Researcher: The target is a DUF1572 family protein from a Saprospiraceae bacterium.

Target sequence: MGKDTHIIQEIVNEFRRRVIHESIQRIKTCLNMVDESKLWFRQNDEVNSIGNLILHLDGNARQWVFSGIGNVPDKRDRSSEFIPDQNITKDKLSFILNNLEDDLENFFSSTELGTLTDKRKVQVFEETGISILIHVIEHFSYHTGQITLLTKLFTGMPTNYYGGLNLDIYE

Starting binder: ESLREEARRAAREALRNGDDDDDDEELSKEVRELGRAYRKNGDESALEKAIEIVKKSGKKEAARILRAYFSDDDP

The predicted pose of the binder on its target:
């Protein structure tokens, strides 16, 4: 029982590291780099825009974490995440990401998680709480990679996520 | 052919052949409301109407909205 609580806390710490402190910050970096004119651009109709990917990550995270683990009523409008909305500005998307970050921090600081090994329904799937956290980590990384690629294509500039660190250290 | 497959085909054809010139905000709003009715309530007549709007108008923005209700790539 005590060891299970410690393991759950370490998984939550890893979620906070990967989603809140890495992926969300990287998306904010990309959002700041791109021109407003590129926010909803799609190379073809099979590619999602940066704006749509941000809306999609927000909707997915809120559904999977807050409803899947926290039993918050699921009010996700998934289809709207894939519709360009030229009225949504960079400032609005930044606000969405900041609210998601705050809501995720508040969720893990105030919610009794219980055991995360039981299955529950989320979206159309049956998932353990642990698999939900892993899904959201993977999903953010997956789409952050897409956003990063699009940002580099649009700007020709590096993102500098590891700014100044020597990544060639070995021995 | 299922109604969902008909919707995907109608959207694809309008996106391939359609008109970007006039932004028809009222048609886009109508397709959005019909798509929401279908998704929320299973209202197949709403989906049939949305398909007809996209076919008759040929407007790309309305077609993008119809297609978004059938995006299958991302959970």
């Amino acid at each position: 029982m005590g060891k299970d609580t410690h393991i759950i806390q370490e998984i939550v710490n890893e979620f906070r590291r990967r989603v809140i402190h890495e992926s969300i910050q990287r998306i904010k970096t990309c959002l700041n780099m791109v021109d407003e004119s590129k926010l909803w651009f799609r190379q073809n109709d099979e590619v999602n825009s940066i704006g749509n990917l941000i809306l999609h990550l927000d909707g997915n995270a809120r559904q999977w974490v807050f409803s899947g683990i926290g039993n918050v009523p699921d009010k996700r409008d998934r289809s709207s995440e894939f519709i360009p909305d030229q009225n949504i500005t960079k400032d609005k998307l930044s606000f969405i990401l900041n609210n998601l970050e705050d809501d995720l921090e508040n969720f893990f600081s105030s919610t009794e998680l219980g055991t995360l090994t039981d299955k529950r329904k989320v979206q159309v799937f049956e998932e353990t709480g642990i698999s939900i956290l892993i899904h959201v980590i993977e999903h953010f990384s997956y789409h952050t990679g897409q956003i990063t690629l699009l940002t580099k294509l649009f700007t020709g500039m590096p993102t500098n996520y590891y700014g100044g660190l020597n990544l060639d250290i070995y021995e | 052919e299922s109604l969902r497959e008909e919707a995907r085909r109608a959207a694809r054809e309008a996106l391939r052949n359609g008109d970007d010139d006039d932004d028809d905000e009222e048609l886009s709003k109508e397709v959005r409301e019909l798509g929401r009715a279908y998704r929320k309530n299973g209202d197949e007549s709403a989906l049939e109407k949305a398909i007809e709007i996209v076919k008759k108008s040929g407007k790309k923005e309305a077609a993008r909205i119809l297609r978004a209700y059938f995006s299958d790539d991302d959970p």

Modeller: Every structure here, and every verdict on whether a replacement helps, hurts or leaves binding alone, is computed rather than measured.

Researcher: The first round is L15W, in the binder's first helix. What does the leucine touch, and what happens?

Modeller: The starting design has no reliable placement on the target, so L15 has no assignable partners. Predicted binding is about the same with tryptophan. The variant cannot be placed either, and the starting design remains the reference, the best so far.

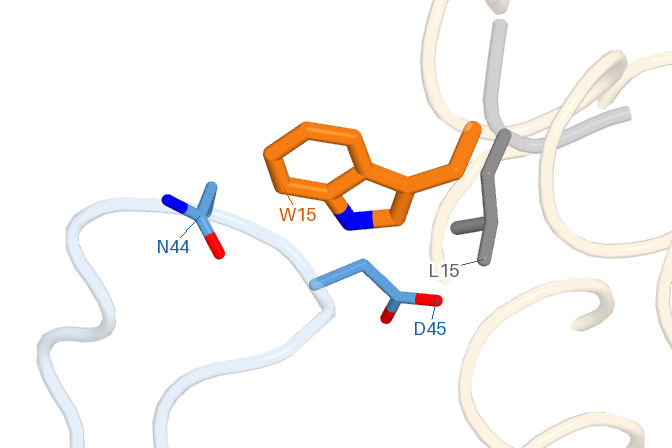
L15W near target N44 and D45, with the old side chain gray, the new one orange and target residues blue. Dashes in these pictures mark polar contacts in a single prediction; the description keeps to bonds found in a majority of the models.

Researcher: What about I65T, in the binder's fourth helix?

Modeller: The isoleucine's contacts are likewise unknown. Predicted binding is essentially unchanged, and I65 stays. Threonine is smaller and more polar, but with the docking still uncertain, this says little about what the position needs.

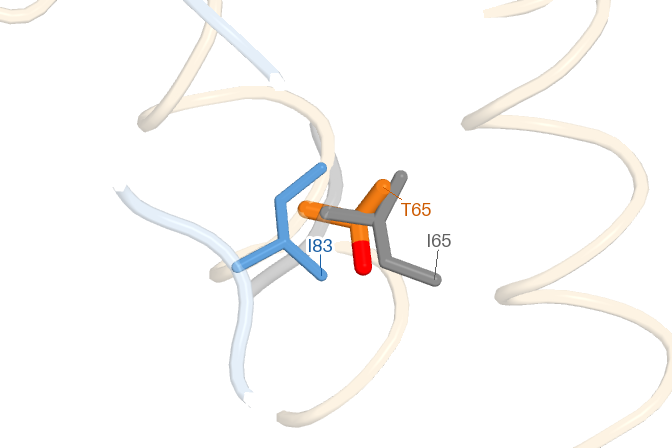
Binder replacement I65T with target I83.

Researcher: And R64K, one position earlier?

Modeller: R64 has no dependable partner to describe. The lysine version is a poorer predicted binder and is dropped. It keeps the positive charge, and without a trustworthy arrangement of the two chains, no contact explains the decline.

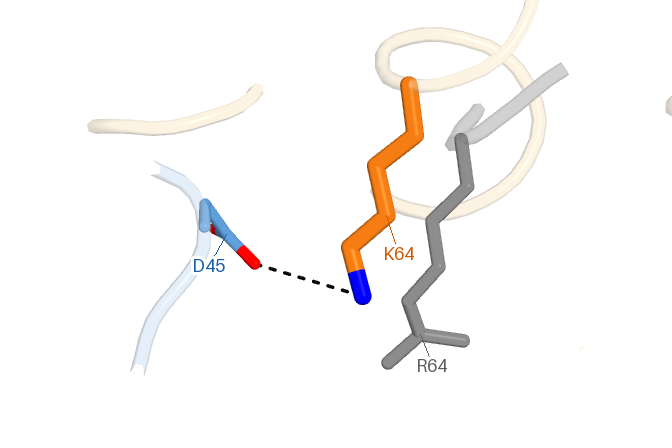
Binder replacement R64K with target D45.

Researcher: How does S71N fare, in the loop after helix 4?

Modeller: The serine's surroundings on the target are undefined. Predicted binding improves, and this becomes the reference. The binder now has a credible docked position, with N71 making a backbone hydrogen bond to target R78 and resting against target F82. Asparagine's longer side chain may help seat the loop, though a backbone bond does not itself require asparagine.

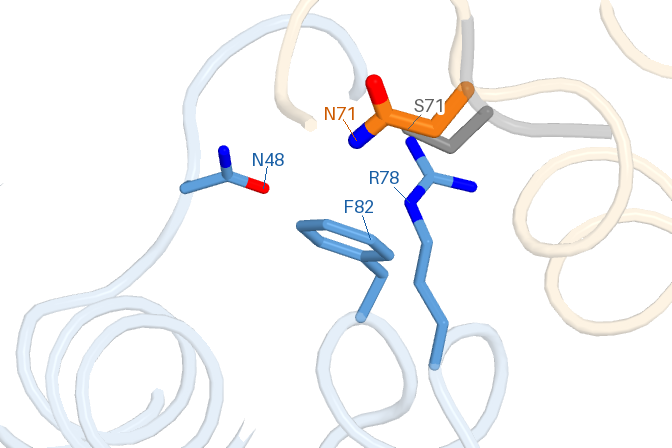
Binder replacement S71N with target N48, R78 and F82.

Researcher: With N71 in place, what does A68L do?

Modeller: In the reference, this helix 4 alanine lies against target F82 and I83. Leucine reduces predicted binding, so A68 is kept. The docking becomes uncertain again. Although both target residues are hydrophobic, the helix probably sits too close to them to admit a bigger group.

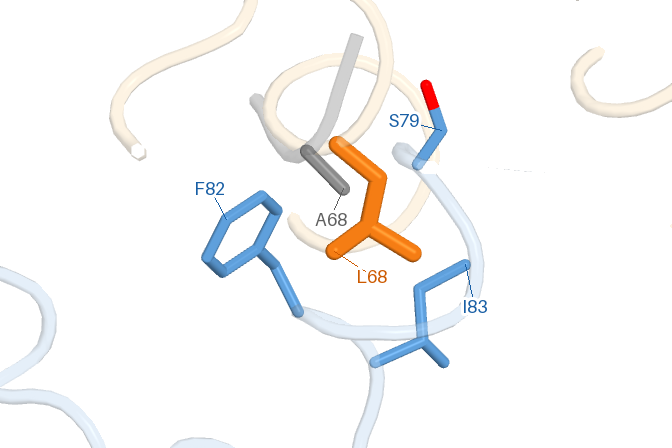
Binder replacement A68L, laid onto the earlier design's pose, with target S79, F82 and I83.

Researcher: What if the binder's charge at 64 is reversed, with R64D?

Modeller: The arginine only grazes target D45. Aspartate makes a better predicted binder and is carried forward. D64 forms a salt bridge with target R42, so the likely gain comes from offering that arginine an opposite charge.

Other contacts shift too. Binder R32 meets target I83, and binder R39 approaches the like-charged target R78. Binder R67 gives up its salt bridge to target E46 and settles against D45, while binder P75 leaves target H139.

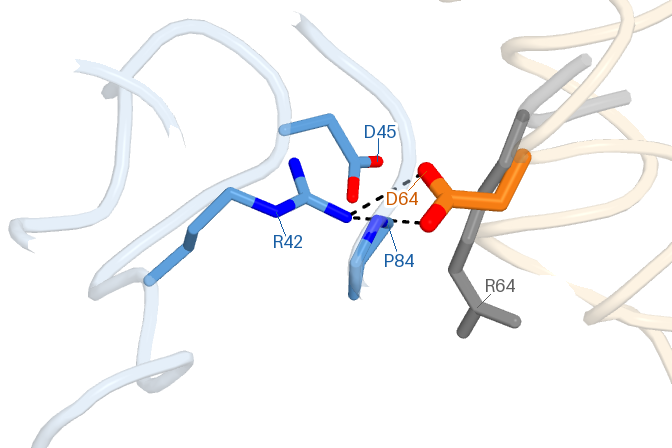
Binder replacement R64D with target R42, D45 and P84.

Researcher: Then D64F puts an aromatic ring there.

Modeller: It replaces the aspartate paired with target R42. Predicted binding falls, and D64 stays. The ring lies against target R42 and P84, but that packing apparently cannot make up for the charge pair. Binder R12 also loses a salt bridge to target E46, and binder R67 a hydrogen bond to the backbone of target F82. The return of the R67–E46 and P75–H139 contacts is not enough.

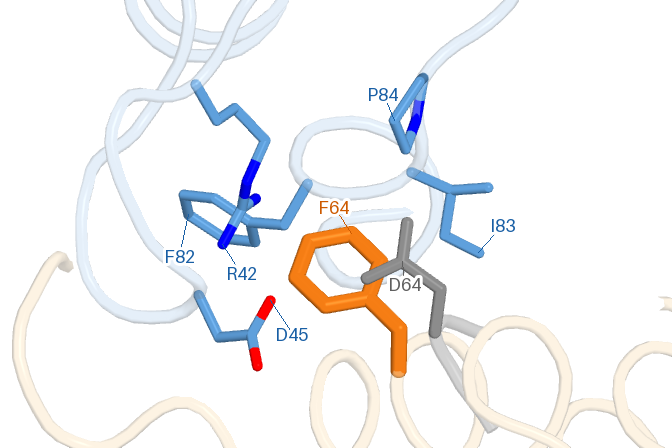
Binder replacement D64F with target R42, D45, F82, I83 and P84.

Researcher: How about A68M, with its flexible side chain?

Modeller: The starting point is again alanine's methyl group against target F82 and I83. Methionine gives a far poorer predicted binder and is discarded. No convincing placement survives, which suggests that flexibility does not compensate for extra length here.

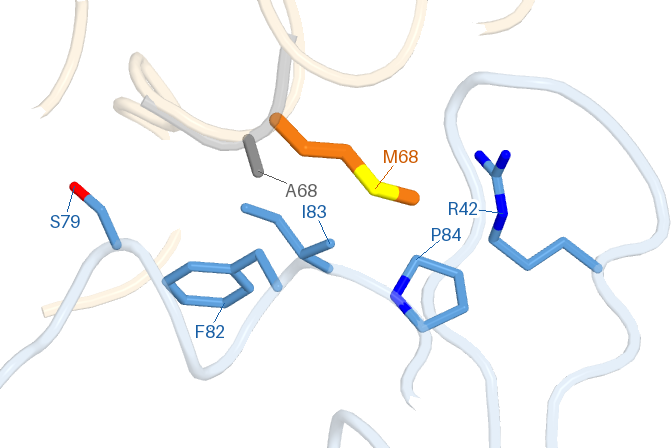
Binder replacement A68M with target R42, S79, F82, I83 and P84.

Researcher: And D64Y, a ring with a hydroxyl?

Modeller: The reference still has the salt bridge from D64 to target R42. Predicted binding is reduced, so the aspartate is retained. Like phenylalanine, tyrosine contacts target R42 and P84, and the same bonds from binder R12 and R67 disappear, although R67 finds the backbone of target D45. A neutral hydroxyl seems no substitute for a negative charge.

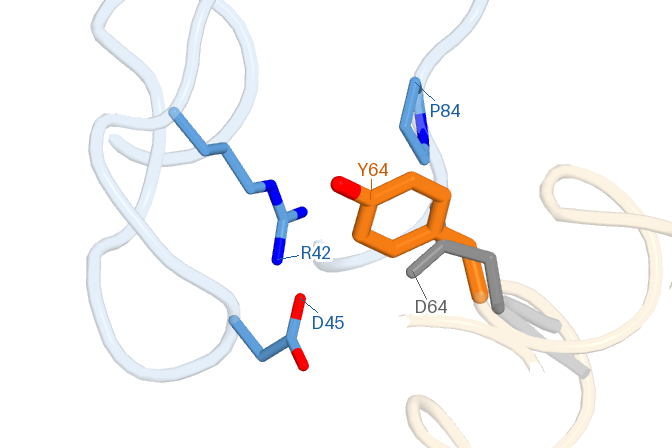
Binder replacement D64Y with target R42, D45 and P84.

Researcher: What comes of A68W?

Modeller: This exchanges the methyl touching target F82 and I83 for a large double ring. Predicted binding drops sharply, and the reference stands. As with leucine and methionine, the binder cannot be docked with confidence, probably because the side chain finds no room.

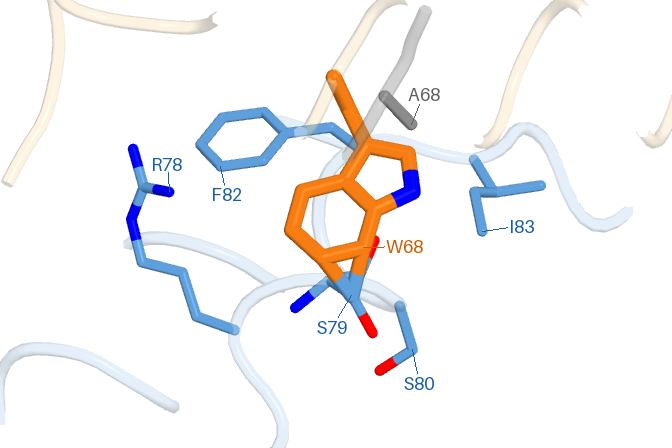
Binder replacement A68W with target R78, S79, S80, F82 and I83.

Researcher: The next round is D72S, in the binder's closing loop.

Modeller: D72 has only a marginal contact with target R78. Predicted binding holds about level, and the replacement is not adopted. Serine is just as peripheral, so this charge seems to contribute little. The contacts from binder R32 to target I83 and binder R67 to target D45 lapse without evident cost.

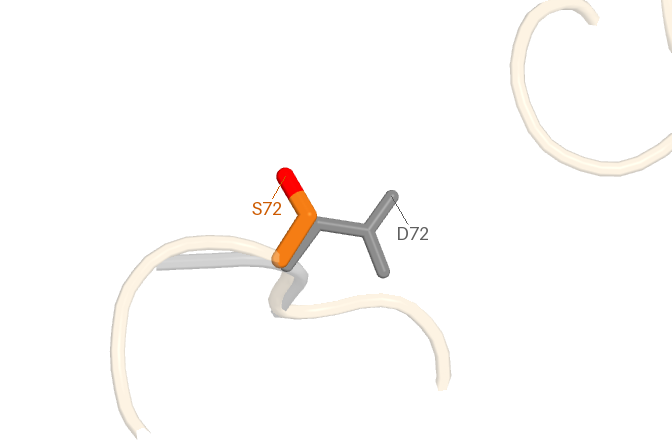
Binder replacement D72S, with no target residue close enough to draw.

Researcher: What does Y69V do, back in helix 4?

Modeller: The tyrosine rests on target S79. With valine the design is a poorer predicted binder, so Y69 remains. Valine hardly reaches S79, and binder R32 parts from target I83. Since R32 also lost that contact with D72S, the shorter reach at 69 is the likelier cause.

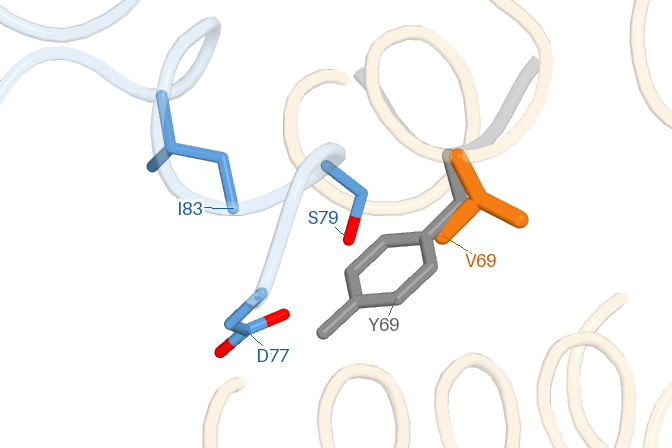
Binder replacement Y69V with target D77, S79 and I83.

Researcher: L15W comes up again, now alongside N71 and D64. What happens?

Modeller: In this reference, L15 leans on target D45. Tryptophan improves predicted binding and joins the reference. Its broad ring covers target N44 as well as D45. Binder R12 gains packing and a salt bridge with D45, and binder D64 reaches target P84, while binder R32 lets go of target I83 and binder R67 of the F82 backbone.

The same replacement made no clear difference in the first round. Plausibly, the added surface only pays once the binder is held in position.

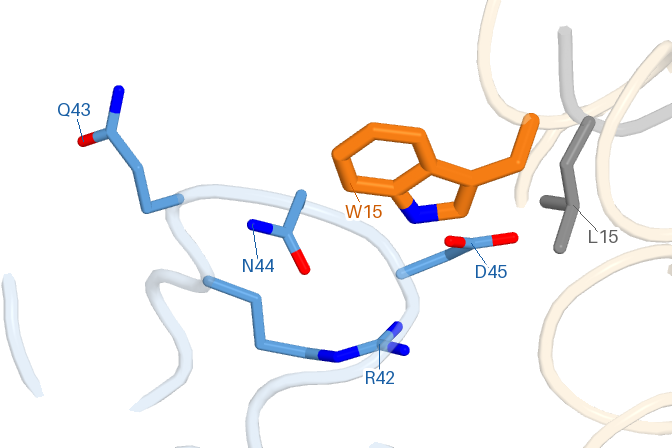
Binder replacement L15W with target R42, Q43, N44 and D45.

Researcher: And F70L, in helix 4?

Modeller: F70 makes no consistent contact with the target. The leucine version is a much better predicted binder and becomes the reference. L70 has no steady partner on the target either, so the contacts do not explain the gain. Leucine might improve the binder's own packing or helix stability, but that is conjecture.

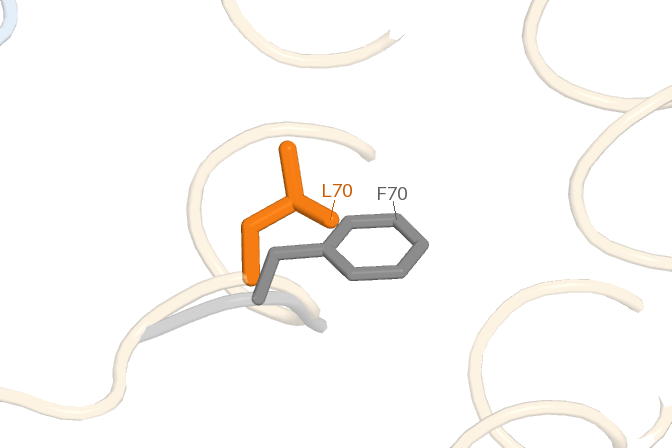
Binder replacement F70L, with no target residue close enough to draw.

Researcher: What about A68V, a smaller step up from alanine?

Modeller: A68 still sits on target F82 and I83. Predicted binding is greatly reduced, and alanine is kept. The binder stays docked, but valine touches target S79 and F82 and misses I83. Binder D64 comes off target P84, and binder N71 off F82. Even modest added bulk appears to displace the helix, in keeping with the three larger residues tried here.

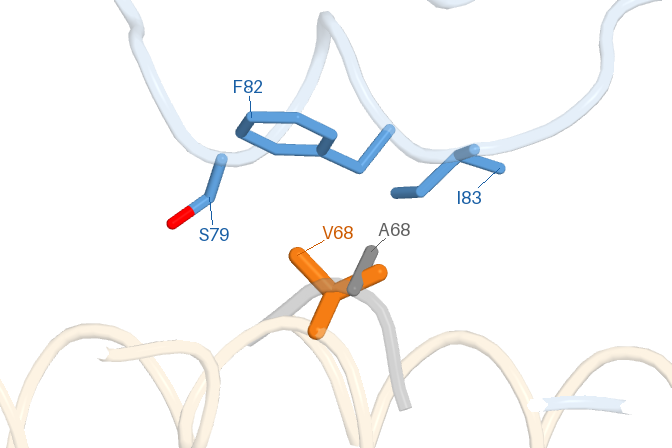
Binder replacement A68V with target S79, F82 and I83.

Researcher: How does R36M turn out, in the binder's second helix?

Modeller: The arginine forms a salt bridge with target D77. Predicted binding shows no real change, and the reference keeps R36. Methionine only brushes D77, so the bridge seems dispensable. Charge pairs exposed to water often contribute little, which may be the case here.

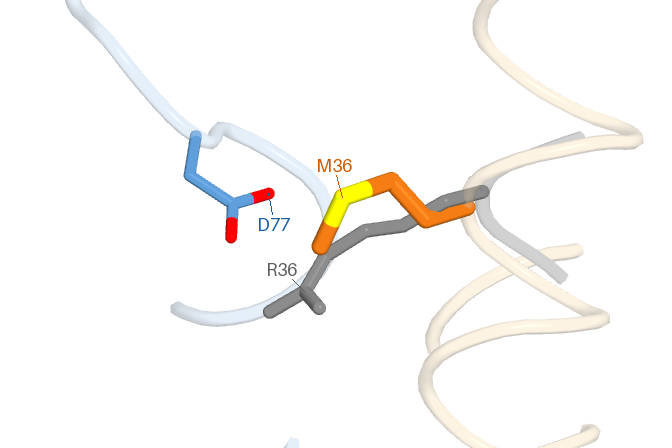
Binder replacement R36M with target D77.

Researcher: And R67I, in helix 4?

Modeller: R67 lies along target E46 and forms a salt bridge with it. Isoleucine lowers predicted binding and is set aside. It touches target D45 instead, leaving a hydrophobic group beside an acidic stretch of loop. Arginine's length and positive charge probably suit that patch better.

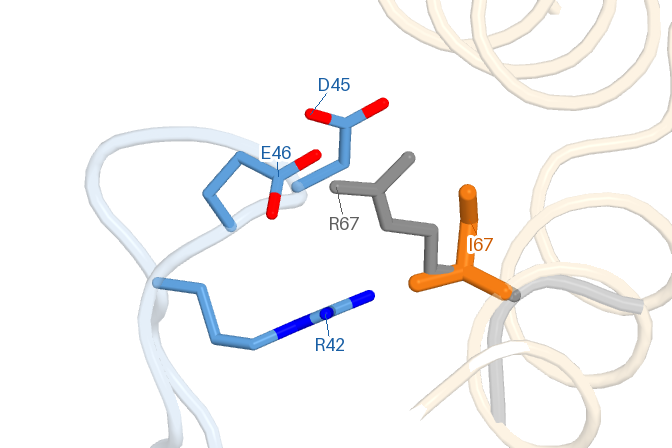
Binder replacement R67I with target R42, D45 and E46.

Researcher: Which design is best overall?

Modeller: The one carrying L15W, R64D, F70L and S71N. It is a far better predicted binder than the start, with a confidently modelled interface.

Final binder: ESLREEARRAAREAWRNGDDDDDDEELSKEVRELGRAYRKNGDESALEKAIEIVKKSGKKEAADILRAYLNDDDP

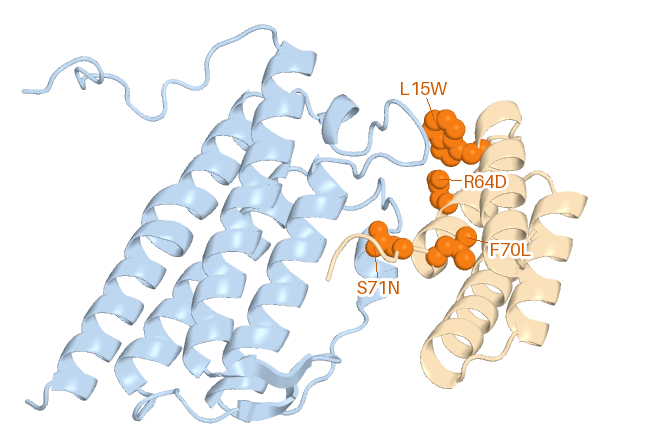
The whole final complex, with the target pale blue, the binder pale orange and side chains that differ from the start as orange spheres.

Researcher: So what does this target want from a binder?

Modeller: The predictions favor a close fit to two target loops. Along the loop from R42 to E46, they favor matched charges: aspartate at binder 64 for target R42, and arginine at binder 67 for target E46. Binder R12 also pairs with target D45 and E46, and a broad tryptophan at binder 15 covers N44 and D45.

Along the target stretch from R78 to P84, shape seems to matter most. The preference is for a tiny alanine at binder 68 against F82 and I83, tyrosine's reach at 69 toward S79, and asparagine at 71 beside R78 and F82. Leucine is strongly favored over phenylalanine at binder 70, despite making no steady target contact.

Binder I65 rests on target I83, and the tail residues D74 and P75 add hydrogen bonds, including to target N48 and N60, but these rounds do not establish their worth. The charges at binder 36 and 72 look optional. What the predictions disfavor is added bulk at 68, a positive or aromatic residue at 64, a short side chain at 69, and trading the charge at 67 for a hydrophobic group.